The target is the IclR-ED domain of the probable HTH-type transcriptional regulator ArcR from Halobacterium salinarum.

Target sequence: LYRLGREEIDKLATQTRHTAHLVTESDGRQIVLYESMGEESVTTEYHLRMRETPRKLHTSAAGKSILAFLPEGRRETLISEIEFGTESSTPIGSPDALREQLATVRDQGYAINDEEEIHGIRSIGAPIRGRTEDVAGAVSVTAPKTRLQNAEFAGEVPALVMEAANIIEVRLET

Starting nanobody, numbered sequentially rather than by an antibody scheme: QVQLQESGGGLVQPGGSLRLSCAASGFSVSDAIMSWVRQAPGEGREWVSSIAVFTGSPYYADSVKGRFTIARDNVKNTLYLLMDSLKSDDTAVYYCARFVNRGAYREFSWGQGTQVTVSS

The predicted pose of the binder on its target:
Amino acid sequence: LYRLGREEIDKLATQTRHTAHLVTESDGRQIVLYESMGEESVTTEYHLRMRETPRKLHTSAAGKSILAFLPEGRRETLISEIEFGTESSTPIGSPDALREQLATVRDQGYAINDEEEIHGIRSIGAPIRGRTEDVAGAVSVTAPKTRLQNAEFAGEVPALVMEAANIIEVRLET
Amino acid sequence: QVQLQESGGGLVQPGGSLRLSCAASGFSVSDAIMSWVRQAPGEGREWVSSIAVFTGSPYYADSVKGRFTIARDNVKNTLYLLMDSLKSDDTAVYYCARFVNRGAYREFSWGQGTQVTVSS
């Protein structure tokens, strides 16, 4: 995954001009495998958080895209382990609110994080799905809201993120 | 409904050129990630090239970079692989493949393949 995904992450960072990540999941936690910073990327509080201990999947766009496409039994187990309304780094207030977001993610093929984790920061993530029920990882793009405005956030960037993930999937399938 | 038909394979000498075609029906080649995959005798399948949907960007395996060109013709609904500077190692059956992934809809489709033989 890292070798194939690294090239796509570099291209994605160049295309969007923002920070792109390749993410994998281990034991219900997200792990960054590769980061590429585009020409207009800036160090943000988000970059500092990527250096903290592995985080639960519901806290980011990449993580939500993984969680949404995990097998239902495993997804529900992980949801049951979340303590909503306490030290959560997300405004998602309940299991049902999270399930609704994840259903939208499954329908559209990508997840968003619109200032949910960090004020002023937006991100878009898409899963890298495997042959089986498993998810191999995710691709994401992150930027300050002032540099990733509504038109791009709702249209072009989701398309680019999903495309990068899909190219990695094609290469993994062969 | 989805159909992929490869053609243009044949026997060619080392250093020669071929153009493979993949006629598509039941979908638009501009709406899917289109790929070429090859399988040499006694070998597993090897990804050769893809062309992206949104960007139209081409992608190539290291083994064919600089020698092969992937292209699509939206009017004829056809995918091409232009192969130059062919080597004996390029001998394989070449398959056209279609990949669509739009959240709930995910499908991978293959053609029947066309034989390319590079031999002196």
């Amino acid at each position: 995954l890292y070798r194939l995904g690294r090239e796509e992450i570099d291209k994605l960072a160049t295309q969007t001009r923002h920070t792109a990540h390749l993410v994998t999941e281990s034991d219900g936690r997200q792990i960054v495998l590769y980061e590429s910073m585009g020409e207009e990327s800036v160090t943000t509080e988000y970059h500092l958080r990527m250096r903290e201990t592995p985080r639960k999947l519901h806290t980011s766009a990449a993580g939500k895209s993984i969680l949404a496409f995990l097998p239902e039994g495993r997804r529900e187990t992980l949801i049951s382990e979340i303590e909503f309304g306490t030290e959560s780094s997300t405004p998602i207030g309940s299991p049902d609110a999270l399930r609704e977001q994840l259903a939208t993610v499954r329908d559209q093929g990508y997840a968003i994080n619109d200032e949910e984790e960090i004020h002023g920061i937006r991100s878009i993530g898409a899963p890298i799905r495997g042959r089986t029920e498993d998810v191999a990882g995710a691709v994401s793009v992150t930027a300050p809201k002032t540099r990733l405005q509504n038109a791009e956030f709702a249209g072009e960037v989701p398309a680019l993120v999903m495309e990068a993930a899909n190219i990695i999937e094609v290469r993994l399938e062969t | 409904q989805v159909q992929l038909q490869e053609s243009g394979g044949g026997l060619v000498q080392p250093g020669g050129s071929l153009r493979l075609s993949c006629a598509a029906s039941g979908f638009s080649v501009s709406d899917a990630i289109m790929s070429w995959v090859r399988q040499a005798p006694g070998e597993g399948r090897e990804w050769v090239s893809s062309i992206a949907v949104f960007t139209g960007s081409p992608y190539y395996a290291d083994s064919v970079k600089g020698r092969f060109t992937i292209a699509r013709d939206n009017v004829k609904n056809t995918l091409y692989l232009l192969m130059d500077s062919l080597k004996s190692d390029d001998t394989a059956v070449y398959y056209c493949a279609r990949f669509v992934n739009r959240g709930a809809y995910r499908e991978f489709s293959w053609g029947q393949g066309t034989q390319v033989t590079v031999s002196s």

All structures and outcomes here are computed predictions, not measurements.

## Round 1: V53Q

V53Q, in CDR2, leaves predicted affinity about the same as the starting design's. The backbone of V53 hydrogen-bonds to target E163, whereas Q53 only grazes it. Binder T55 gains packing against E163, and binder N101 loses its hydrogen bond to target E169. The longer, polar side chain finds no partner, and the starting design remains the baseline.

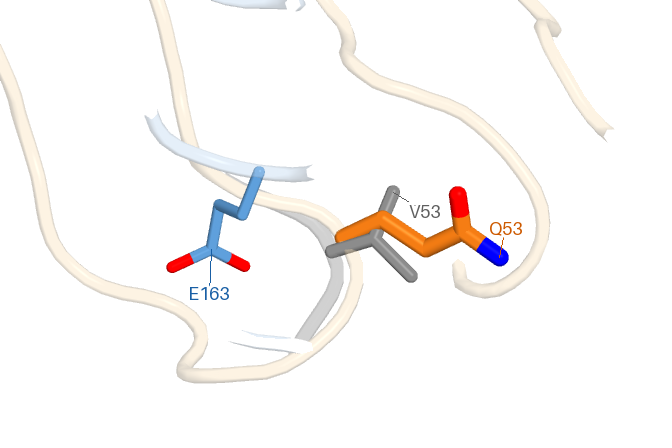
V53Q beside target E163, with the old side chain in gray, the new one in orange and the target in blue. In every panel, a dashed line is a polar contact in that particular model; the discussion ignores those that don't recur across predictions.

## Round 2: Y59D+F99T

With Y59D+F99T, predicted affinity falls. In CDR2, Y59 lies against target E8, K11 and I167; D59 trades that packing for a salt bridge to K11 and brings its negative charge near E8. In CDR3, F99 covers target N166, E169 and V170, but T99 reaches only V170. Binder T55 also loses its hydrogen bonds to target E163. Lost packing is a plausible cause, though neither substitution is tested alone.

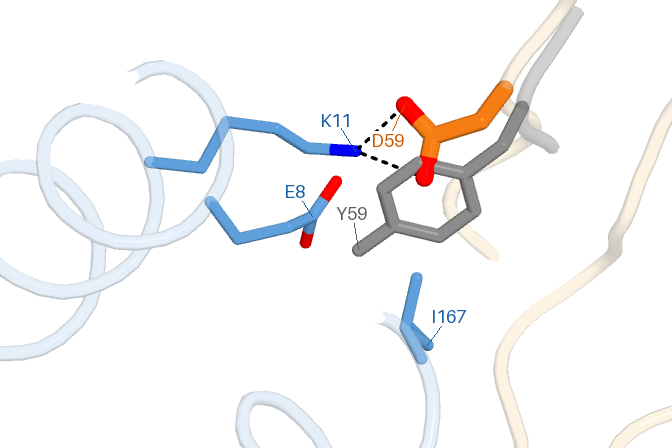
Y59D with target E8, K11 and I167.

## Round 3: I33S+R106Y

I33S+R106Y is predicted to bind about as well as the baseline and is not kept. In CDR1, S33 replaces packing on target N166 and I167 with a hydrogen bond to N166. In CDR3, binder R106 forms salt bridges with target E169 and E173 but sits near the positive R129. Y106 removes both the attraction and the repulsion, lying along target R129, G130 and R131 and hydrogen-bonding to E173. These gains and losses may cancel.

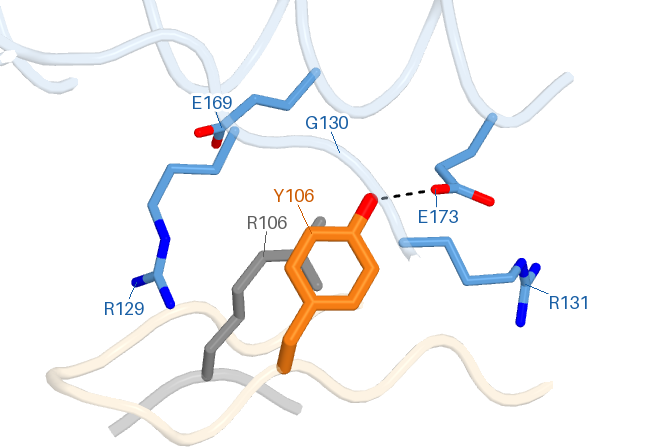
Binder R106Y with target R129, G130, R131, E169 and E173.

## Round 4: Y59W+A104Q

The Y59W+A104Q variant is predicted to bind worse. W59 keeps the tyrosine's partners and adds target E7. Q104 retains the backbone pairing with target R106, packs against that residue and hydrogen-bonds to target D107. Elsewhere, binder T55 loses its backbone hydrogen bond to target E163, and binder F108 comes off target E173. The larger side chains may win local contacts at the expense of the overall fit.

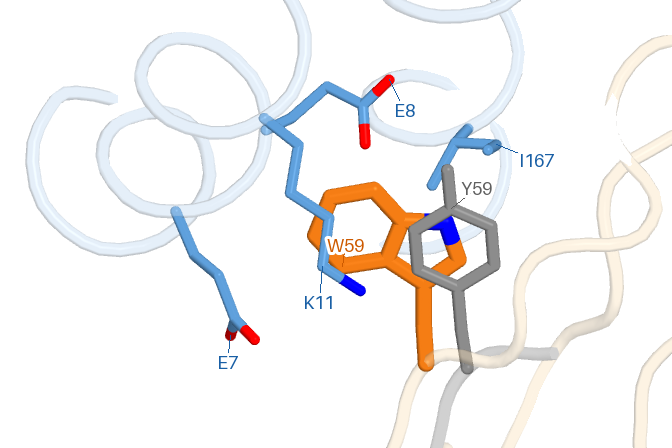
Y59W with target E7, E8, K11 and I167.

## Round 5: A52H+T55Y

Predicted affinity falls sharply with A52H+T55Y. In the baseline, A52 rests against target E163, and T55 hydrogen-bonds to it through both backbone and side chain. The variant cannot be placed reliably on the target, so its contacts are unknown. A reasonable inference is that this part of CDR2 has too little room for the pair of rings.

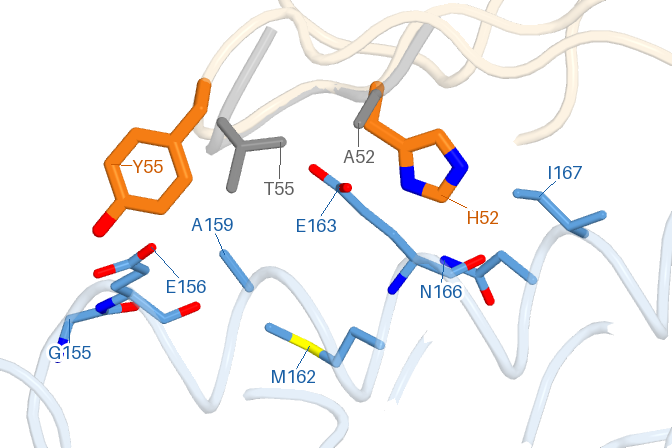
A52H+T55Y, with the old binder overlaid on the new pose, near target E156, A159, E163 and I167.

## Round 6: I33L+A104L

I33L+A104L lowers predicted affinity. L33 keeps the isoleucine's contacts with target N166 and I167 and adds V170, while L104 keeps the backbone bond to target R106 and adds packing there. However, binder T55 loses its hydrogen bonds to target E163, and framework W47 leaves target T174. As in round 4, extra packing seems not to make up for a disturbed CDR2.

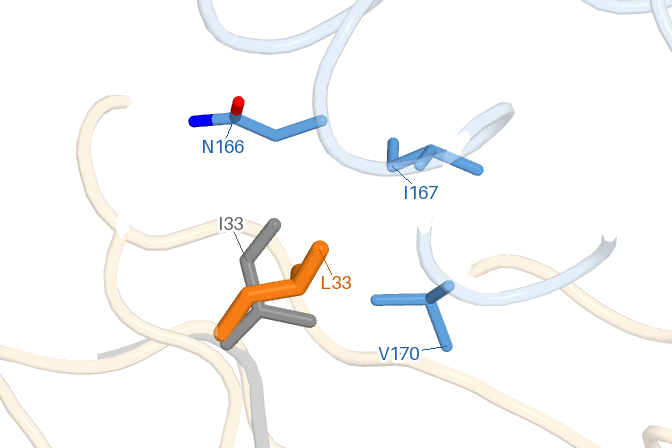
I33L with target N166, I167 and V170.

## Round 7: F54K+Y59K

F54K+Y59K is predicted to bind worse than the baseline. F54 lies across target E156, A159 and L160, whereas K54 contacts only E163. K59 exchanges the tyrosine's packing for salt bridges with target E7 and E8, but sits near the like charge of K11. Binder T55 again loses its bonds to E163. Matching the target's acidic residues with lysines apparently cannot offset these losses.

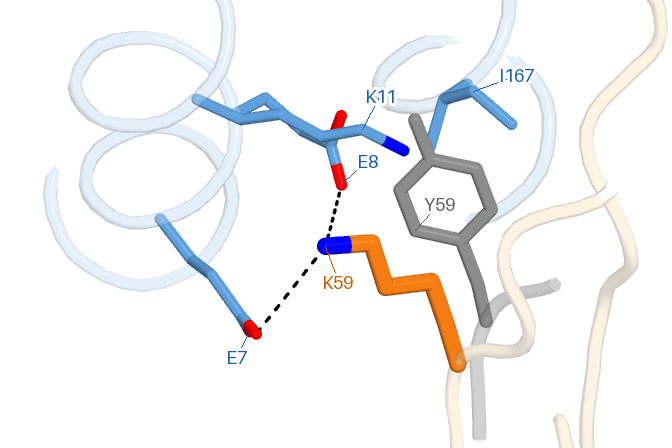
Y59K with target E7, E8, K11 and I167.

## Round 8: A52G+V53Q

Predicted affinity rises with A52G+V53Q, which becomes the baseline. Where A52 presses on target E163, G52 makes only glancing contact with E163 and I167, and Q53 keeps the backbone bond to E163. Binder T55 now packs against E163, binder I33 reaches target V170, and the backbone of binder P58 bonds to target K11.

Because V53Q alone is neutral, the gain points to A52G, by itself or together with Q53. Removing the methyl group may let the loop settle closer to the target helix.

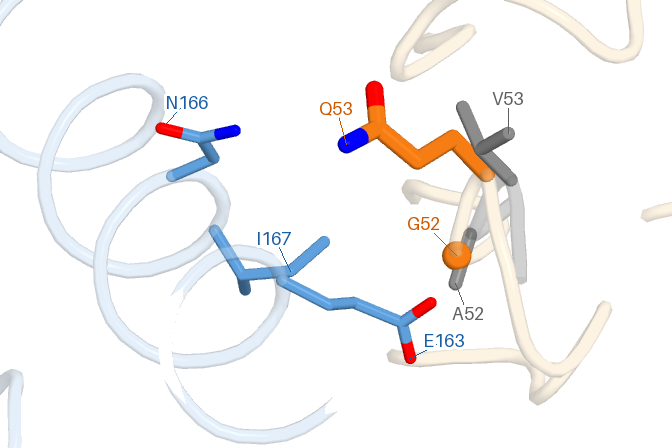
A52G+V53Q with target E163, N166 and I167.

## Round 9: I33V+F54Y

I33V+F54Y is predicted to bind slightly better, and both substitutions join the baseline. The shorter V33 gives up target N166 but holds I167 and V170. Y54 covers target E156, A159 and L160 as F54 does and keeps the backbone bond to E163, against which binder Q53 now also packs. The contacts do not clearly explain the small gain.

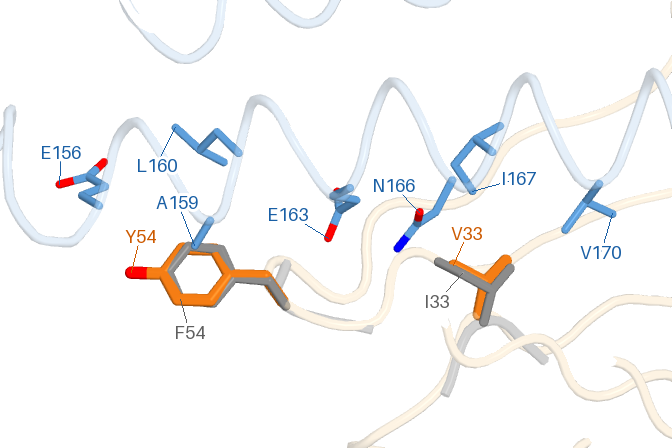
I33V+F54Y with target E156, A159, L160, E163, N166, I167 and V170.

## Round 10: Q53A+Y54F

Q53A+Y54F makes little difference to predicted affinity, so the baseline stands. A53 loses the glutamine's packing on target E163 but keeps the backbone bond, and F54 makes the same contacts as Y54. This suggests that neither the glutamine side chain nor the tyrosine hydroxyl is essential.

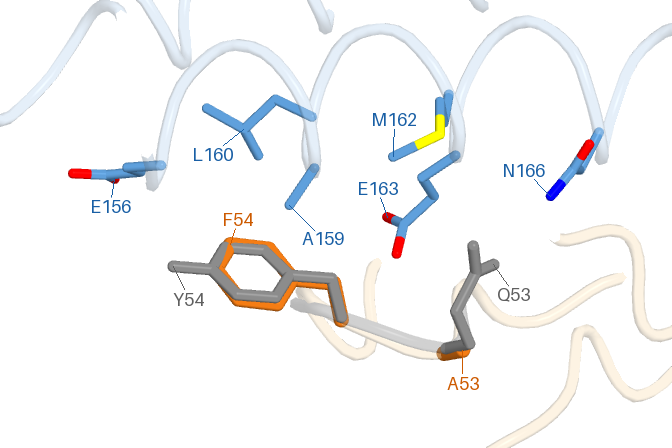
Q53A+Y54F near target E156, A159, L160 and E163.

## Round 11: Y54R+F99N

Predicted affinity holds roughly steady with Y54R+F99N, and neither substitution is carried forward. R54 loses target L160 but still lies against E156 and A159, adding a salt bridge to E156. N99 stays on target V170 and replaces the ring's other packing with hydrogen bonds to E169 and the N166 backbone. Binder R106 loses its salt bridge to E169. Polar residues seem tolerable at these positions when they retain some packing and find partners.

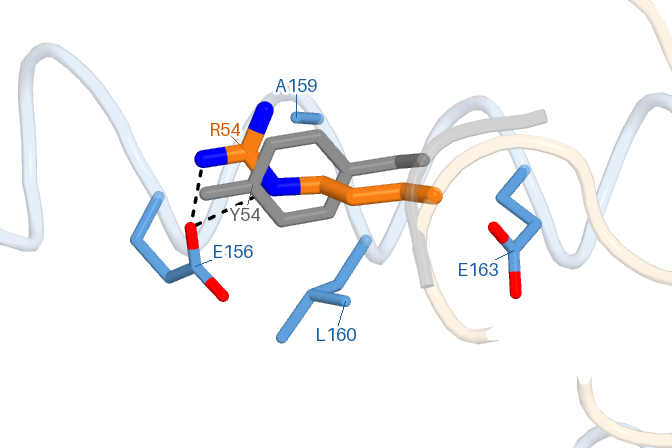
Y54R with target E156, A159, L160 and E163.

## Round 12: T55H+F99T

T55H+F99T is predicted to bind far worse. H55 abandons the threonine's hydrogen bonds and packing at target E163, contacting E156 and L160 instead. T99 again keeps only target V170. Round 2 includes F99T with a milder drop, which casts suspicion on T55H, although the different backgrounds prevent a clean comparison.

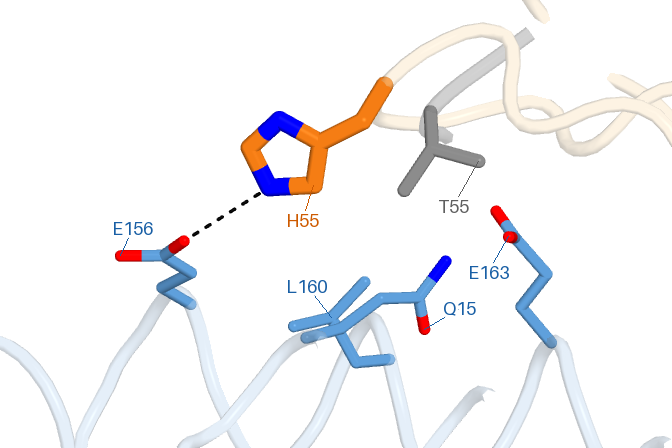
T55H with target Q15, E156, L160 and E163.

## Round 13: Q53N

Q53N raises predicted affinity and enters the baseline. N53, shorter by a methylene, keeps the backbone bond to target E163 but no longer packs against it. Binder Y59 gains target E7, while binder V33 loses target V170. The gain belongs to this single substitution, but the contacts offer no clear reason for it.

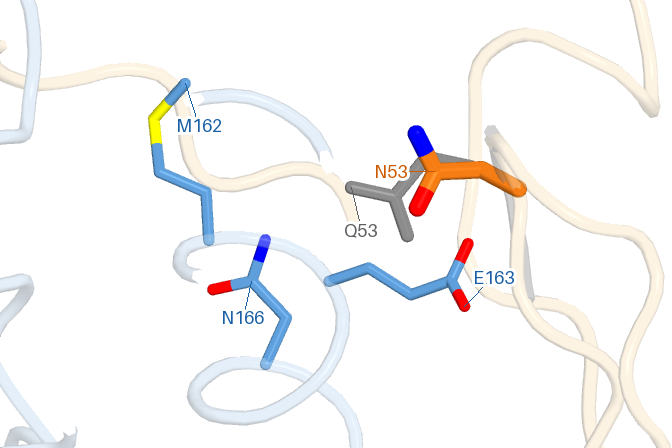
Q53N with target M162, E163 and N166.

## Round 14: N53K+T55N

With N53K+T55N, predicted affinity falls steeply. K53 preserves the backbone bond to target E163, but N55 loses the threonine's hydrogen bonds and merely brushes target Q15, L160 and E163. Binder Y54 also slips off target E156 and L160. Losing threonine is the likelier cause, though a contribution from K53 cannot be excluded.

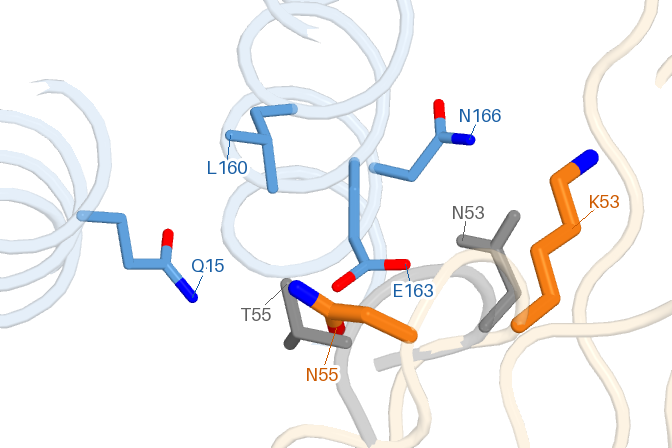
N53K+T55N with target Q15, L160, E163 and N166.

## What the predictions favor

The best design is the round 13 baseline, I33V+A52G+V53N+F54Y relative to the start. It is predicted to bind far better than the starting nanobody, with a confidently modelled interface.

Final sequence: QVQLQESGGGLVQPGGSLRLSCAASGFSVSDAVMSWVRQAPGEGREWVSSIGNYTGSPYYADSVKGRFTIARDNVKNTLYLLMDSLKSDDTAVYYCARFVNRGAYREFSWGQGTQVTVSS

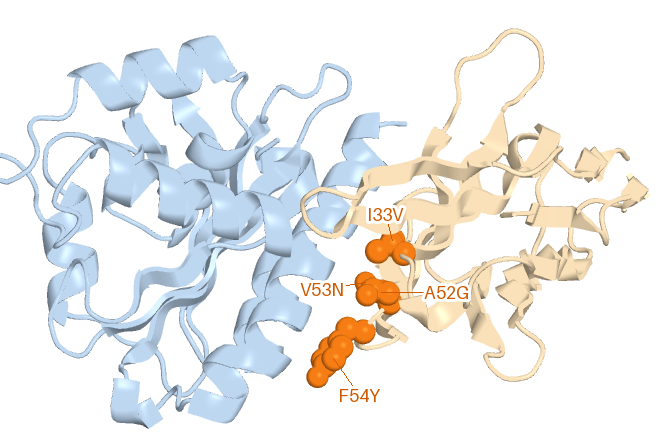
The final complex, with the target in pale blue, the binder in pale orange and side chains that differ from the start as orange spheres.

Above all, the predictions favor a CDR2 fitted closely around target E163, with backbone hydrogen bonds from binder positions 53 to 55. The preferred residues are glycine at 52, asparagine at the fairly tolerant position 53, and threonine at 55, whose hydroxyl also bonds to E163. Position 54 suits an aromatic ring over target E156, A159 and L160, though arginine is tolerated alongside F99N.

Around this core, the favored binder has a compact hydrophobic residue at 33 against target I167, tyrosine at 59 over target E7, E8 and K11, and phenylalanines at 99 and 108 against target V170. Binder N101 and R106 supply polar contacts to target N166, E169 and E173.

The predictions disfavor replacing T55, since every pair that does so fares far worse. Pairs that put a charge at 59 or a larger residue at 104 also lose ground, though none of these effects is isolated. New contacts elsewhere are not expected to help if they cost binder T55 its hold on target E163.